Designing a minibinder against a Group 1 truncated hemoglobin

The surface covered by this binder was a mostly helical patch on the Group 1 truncated hemoglobin of Candidatus Methylospira mobilis, with a nonpolar middle and polar, often charged, edges. The binder was a 69-residue miniprotein that laid two helices across it. Every structure and binding effect described here was predicted by computation, and none was measured.

Target sequence: MTLFDEIGGFETLKRINKAFYDKVYAHPWLGQYFKLLPREQIEKQQADFIAQAIGGPDNYRGKAVISAHLHIFITEELFQIRESLLQAAFQETGAPAALIEKWNKIDQAFKPALISRSVAECSPRFPGDGILSFSAPEKTSAIK

Starting binder: MSEEEREFAEFVKRQLKEMERFFAKVVEYYAENGGSLEDLFEAAEIVFRNYINEMERKLEELLKREEEE

Backbone model:
């Protein structure tokens, strides 16, 4: 029996991703990076990616993770914000401990390649494209 | 060389350049932050498997397209 089967399959992943992306799209800084992205597609891509990584179906058809983020300036601070929203989603949904551990390990594996020290380390998707970078907004109340 | 074969070769070349660049970042990160060699290899496997999976899917797509011609 795979970890995918043990945690309840896609039903569990979809529940977690809904909670997670509700928080991401509402975040005053991180949400700016997602404003123009089709949420349903992103939720499906992440669910498919995690599913294959935990022994579920091989359905992921997106780009390599790093390839998809080359045009985005990701700092340590921004990465940590995403991670804290993910942990909040895990807590809200009562995610199984084994899933949390594996998912966090996958995120940490990609972290060194995703984080850049400056915009100069990023690459536009095509000539004339810009690098996606938003200034952190002024501090506000915590977002659910 | 067919159009599909040329397209695949160029795609693989781009992916390998990315993999090389980002493997160096992973190694540098673990050297700077004191991670174990086991952690380094596990991270590398996850990242490289992700790239290889995309290259395999690309090949399947191109071969299917070539057959439908």
């Amino acid at each position: 029996m795979t970890l995918f089967d043990e945690i309840g399959g896609f039903e569990t992943l979809k529940r977690i991703n809904k909670a997670f992306y509700d928080k991401v799209y509402a975040h005053p800084w991180l949400g700016q990076y997602f404003k123009l992205l089709p949420r349903e597609q992103i939720e499906k891509q992440q669910a498919d990616f995690i599913a294959q990584a935990i022994g579920g179906p091989d359905n992921y058809r997106g780009k390599a993770v790093i390839s998809a983020h080359l045009h985005i300036f990701i700092t340590e601070e921004l990465f940590q914000i995403r991670e804290s929203l993910l942990q909040a989603a895990f807590q809200e949904t009562g995610a199984p401990a084994a899933l949390i551990e594996k998912w966090n390990k996958i995120d940490q594996a990609f972290k060194p390649a995703l984080i850049s020290r400056s915009v100069a380390e990023c690459s536009p998707r095509f000539p004339g494209d810009g690098i996606l970078s938003f200034s952190a907004p002024e501090k506000t109340s915590a977002i659910k | 060389m067919s159009e599909e074969e040329r397209e695949f070769a160029e795609f693989v070349k781009r992916q390998l350049k990315e993999m090389e660049r980002f493997f160096a970042k992973v190694v540098e990160y673990y050297a700077e932050n004191g991670g174990s060699l086991e952690d380094l290899f596990e991270a590398a496997e996850i990242v490289f498997r992700n790239y290889i999976n995309e290259m395999e899917r690309k090949l399947e797509e191109l071969l299917k397209r070539e057959e439908e011609e």

At the start, the binder's first helix ran past target S67, L70, P112 and A113 toward R117 and E121. Its second helix covered target K105, A109, F110 and F49 and reached the stretch from Y60 to I66. A script chose the edits, always to the binder, and each variant was built on the running best.

1. Judged against the running best, here the starting design, E18H conferred diminished predicted binding. Like the glutamate before it, the first-helix histidine hydrogen-bonded to target S67, but its close packing shifted from that serine to target L70. So small an exchange did not clearly explain the decline.

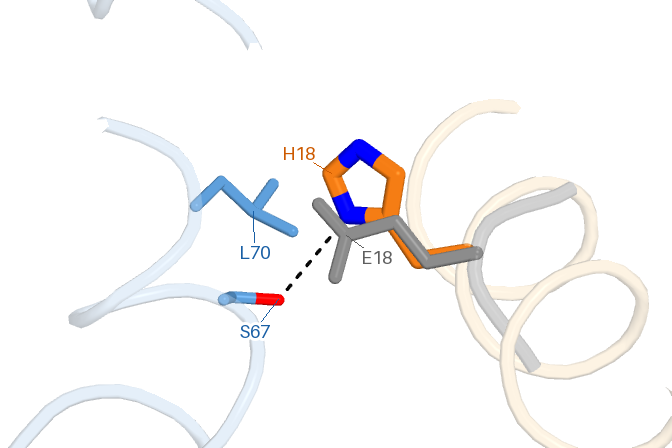
E18H beside target S67 and L70, with the old side chain in gray, the new one in orange and target residues in blue. Each close-up shows one of several predicted models, with close polar atoms joined by dashes; the text counts only contacts that most of the models share.

2. As for E28A/E42D/Y51L, the binder ended up binding worse in the prediction. On the second helix, D42 preserved the salt bridge to target K105, while L51 still reached target A64 but gave up the tyrosine's contact with I66. Position 28 had no steady partner either way. Thinner packing may have been responsible, though no edit was tested alone.

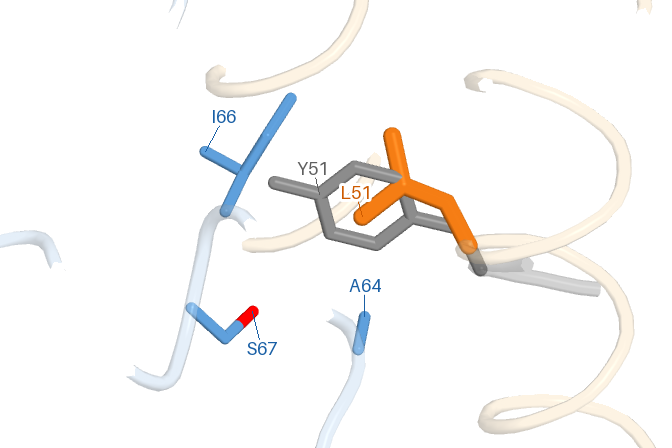
Y51L with target A64, I66 and S67.

3. Under E18H/V26T/E54A, predicted binding was better, and this variant became the running best. H18 now lay against both target S67 and L70, keeping its hydrogen bond, and T26 settled onto target P112, which valine had only grazed. A54 surrendered the glutamate's contact with target K63 and its hydrogen bond to the A64 backbone. Since E18H alone had hurt, the gain presumably depended on one or both of its companions.

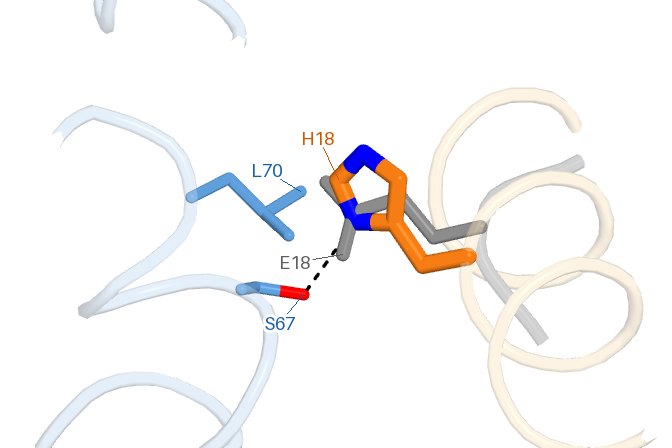
E18H with target S67 and L70.

4. In the E10R/H18L/E32S variant, the binder's modelled hold on the target was weaker. Leucine could not supply the histidine's hydrogen bond to target S67, and S32 lost the salt bridge to target R117, as did the unedited binder E28. Position 10 made no lasting contact. The lost polar pairings were a plausible cause.

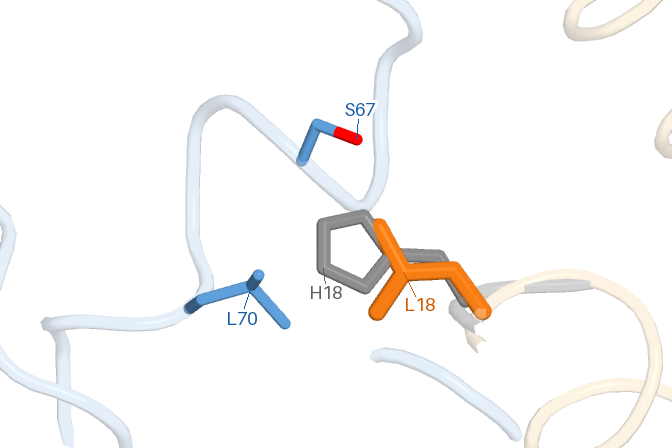
H18L with target S67 and L70.

5. Judged against the running best, V47G/Y51V/R57M conferred essentially no change in predicted binding and was not kept. The smaller residues at 47 and 51 largely withdrew from target A109, F110, I66 and S67. M57 stayed against target R61 but lost the backbone hydrogen bonds to Y60 and G62. Removing the positive charge beside R61 may have offset these losses.

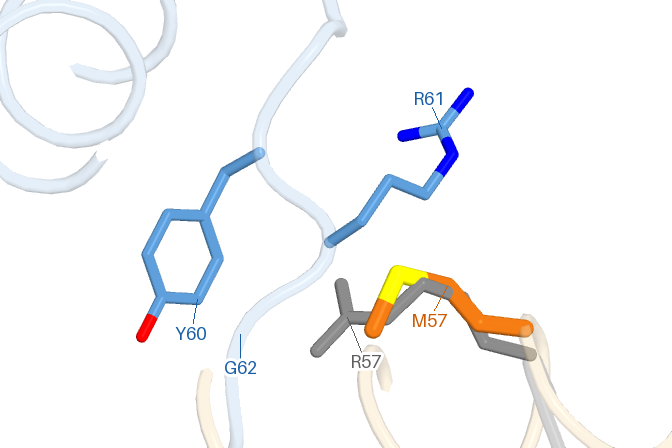
R57M with target Y60, R61 and G62.

6. As for K25A, the binder was predicted to bind far worse. The first-helix lysine had rested on target A113, hydrogen-bonded to the I115 backbone and formed a salt bridge with E121. Alanine merely brushed target P112 and A113, and the salt bridges from binder E28 and E32 to target R117 also disappeared. In this design, the lysine seemed to steady that edge of the interface.

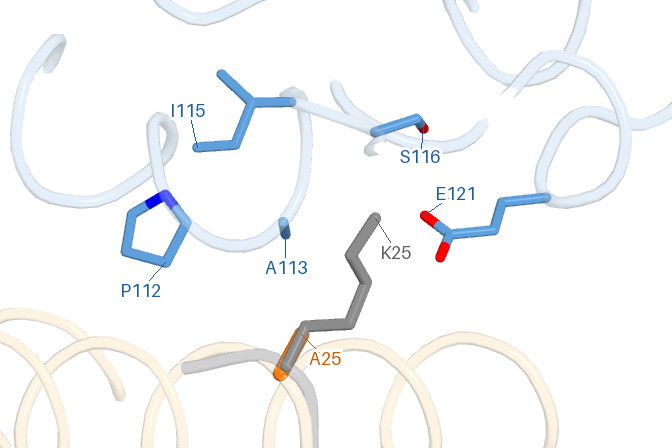
K25A with target P112, A113, I115, S116 and E121.

7. Under N50A, computed binding was far worse. This second-helix asparagine had nestled among target F49, A64 and F110 while hydrogen-bonding to the V65 backbone. Alanine was too short to fill the space and had no polar side chain to offer. The site apparently rewarded an amide that could satisfy a backbone group in greasy surroundings.

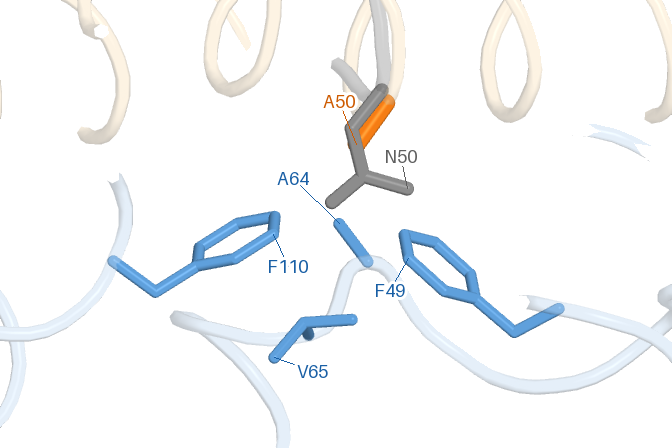
N50A with target F49, A64, V65 and F110.

8. In the F22W variant, the binder's predicted hold was stronger, making it the running best. Tryptophan kept the phenylalanine's packing against target I66 and A113 and added a hydrogen bond to the A109 backbone. Its ring NH, which phenylalanine lacks, probably let this first-helix position combine nonpolar coverage with a polar anchor.

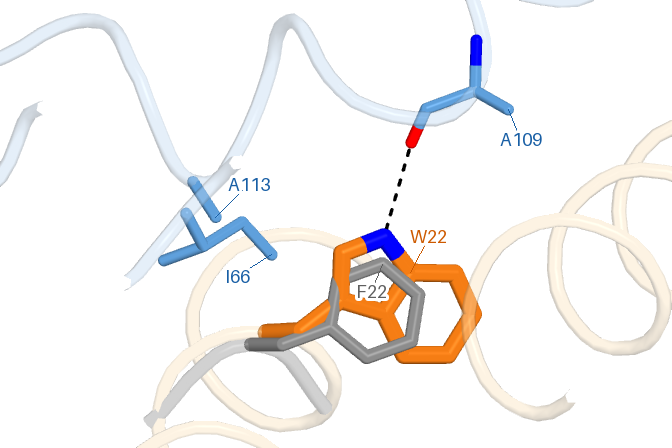
F22W with target I66, A109 and A113.

9. Judged against the running best, T26D conferred greatly diminished predicted binding. Threonine had sat against target P112, but with aspartate the binder could not be placed reliably, so no new contacts could be read. A likely reason was the cost of pushing a negative charge against a nonpolar proline, where both valine and threonine had been accommodated.

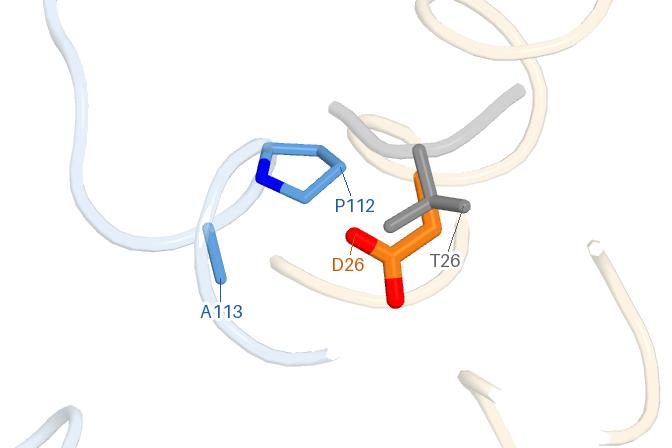
T26D with target P112 and A113.

10. As for Q15E/E20A/K25A, the binder ended up far worse off in the prediction. E15 kept the glutamine's hydrogen bond to target S67, and position 20 had no regular partner. A25 still met target P112 but lost the links to A113, I115 and E121, while binder R21 let go of target L70 and E121. The result echoed K25A alone, making that edit the main suspect.

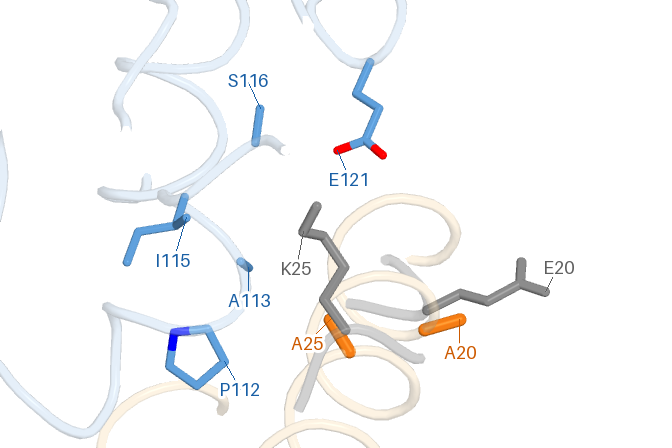
K25A and E20A with target P112, A113, I115, S116 and E121.

11. Under Y29I/I46M/A54G, modelled binding was far worse. I29 retained target P112 but lost the tyrosine's hydrogen bond to K111 and its packing against K111 and I115. M46 touched target I106 without covering A109 and F110 as isoleucine had. G54 lost even a faint contact with target A64, and glycine tends to loosen helices. With both helices affected, the blame could not be assigned.

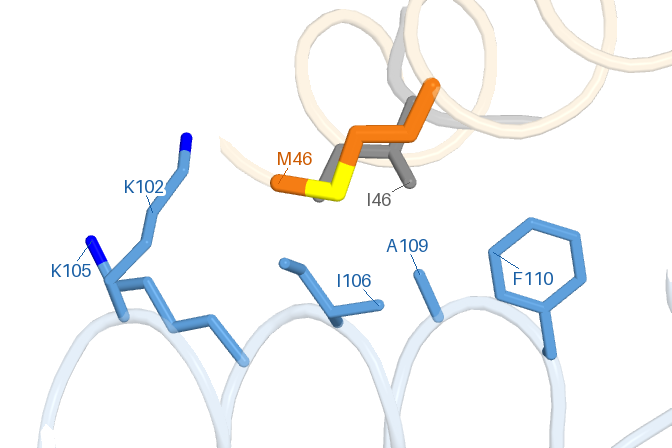
I46M with target K102, K105, I106, A109 and F110.

12. In the E32V variant, the binder's predicted hold was about unchanged, and the running best stayed. Valine gave up the salt bridge to target R117 and found no replacement. That pairing, at the far end of the first helix, seemed dispensable, as salt bridges exposed to water often are.

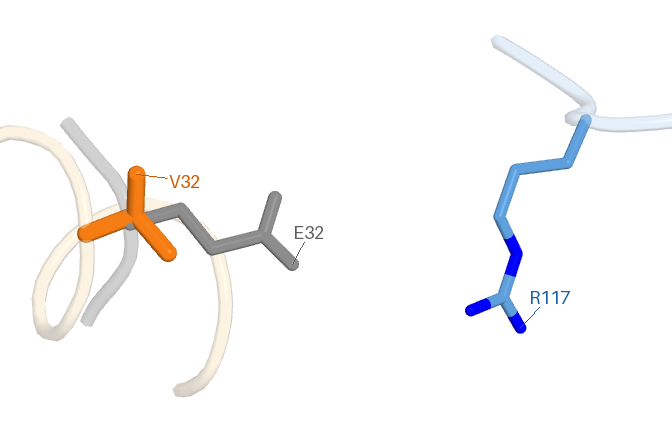
E32V with target R117.

13. Judged against the running best, Q15E/Y51I/E69Q conferred improved predicted binding, and all three edits were carried forward. E15 maintained the hydrogen bond to target S67, and the terminal Q69 made no steady contact. I51 only skimmed target A64 and I66 and lost the tyrosine's bond to S67, but binder H18 gained target I66 and binder A54 closed onto target A64. Removing the bulky ring may have let the helices settle, although leucine and valine at 51, with other companions, had brought no gain.

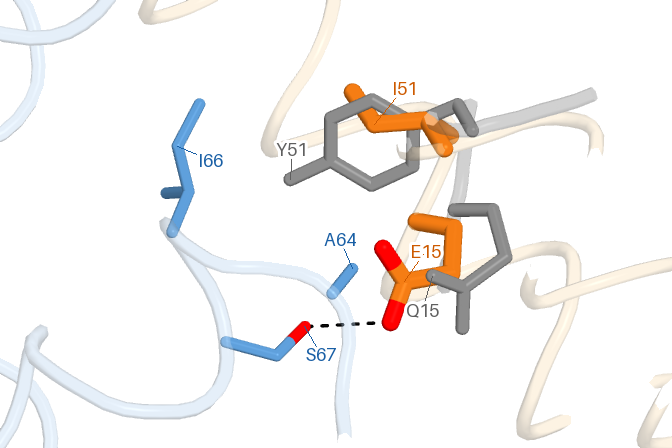
Y51I and Q15E with target A64, I66 and S67.

14. As for F11T/R21K/Y29F, the binder was computed to bind worse. R21 had lain along target L70 and hydrogen-bonded to S116 and the backbones of A113 and E121, whereas lysine only grazed E121. F29 slipped off target P112, and position 11 had no stable partner before or after. Arginine's broad, branched tip may have mattered more than its charge, but the edits were not separated.

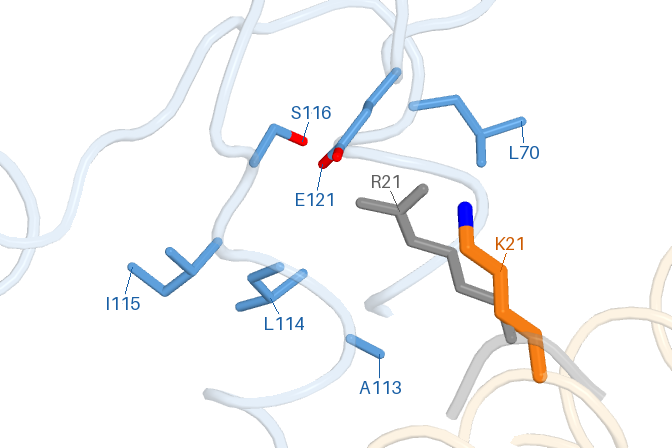
R21K with target L70, A113, L114, I115, S116 and E121.

15. Under E32L, predicted binding was largely unaffected, and the edit was dropped. By now the glutamate hardly reached target R117, and leucine found no partner. As with valine, this suggested that position 32 contributed little.

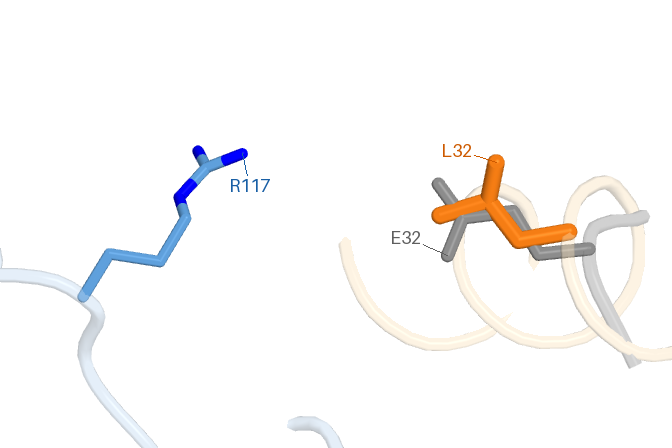
E32L with target R117.

16. In the S2T/F23V/K25A variant, the binder's modelled hold was about the same, and nothing was carried forward. Positions 2 and 23 made no steady target contact. A25 again kept only target P112, losing A113, I115 and E121, while binder R21 gained packing against target A113. The contacts did not explain why losing the lysine was tolerated this time. Its value apparently depended on the surrounding sequence.

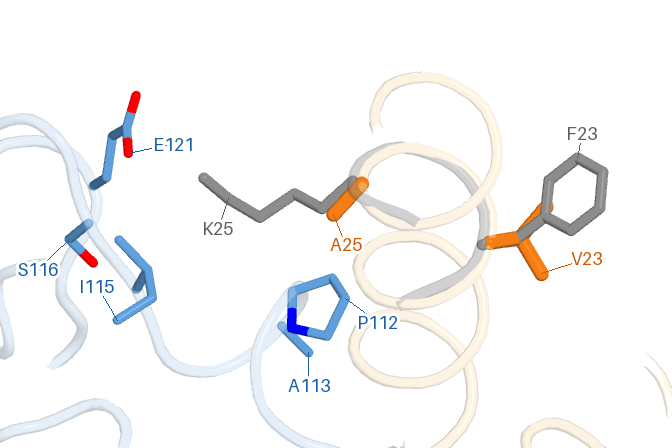
K25A and F23V with target P112, A113, I115, S116 and E121.

17. Judged against the running best, R21V/N50I/R57Y conferred much diminished predicted binding. V21 lost the arginine's whole network. I50 still met target F49 and F110 but could not hydrogen-bond to the V65 backbone, and Y57 traded a bond to the target G62 backbone for one to R61. The result fitted earlier signs that positions 21 and 50 favored backbone-binding side chains, without isolating either.

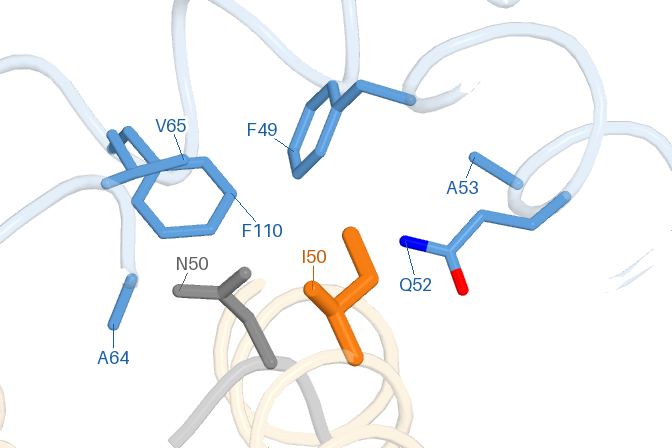
N50I with target F49, Q52, A53, A64, V65 and F110.

The overall best was variant 13, carrying Q15E/E18H/F22W/V26T/Y51I/E54A/E69Q. It was predicted to bind far better than the start, with a confidently modelled interface.

Final binder: MSEEEREFAEFVKRELKHMERWFAKTVEYYAENGGSLEDLFEAAEIVFRNIINAMERKLEELLKREEEQ

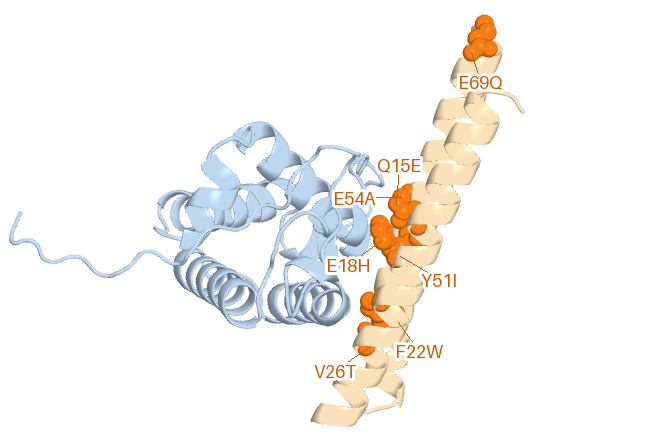
The final complex, with the target in pale blue, the binder in pale orange and side chains that differ from the start as orange spheres.

Against this target, the predictions favored side chains that combined packing with hydrogen bonds to the target's backbone. The clearest were binder W22, over target I66 and A113 and bonded to A109, and binder N50, among target F49, A64 and F110 and bonded to V65. Binder R21 and K25 offered long, basic side chains to the target's A113 to E121 stretch, though the lysine was dispensable in one setting.

Around these, the favored design used binder I46 and V47 to cover target A109 and F110, a small uncharged residue at 26 against target P112, a tyrosine at 29, and polar residues at 15 and 18 for target S67. Position 32 was permissive. The predictions argued against aspartate at 26, against stripping the amide from 50, and, less conclusively, against shortening the side chains at 21 and 25.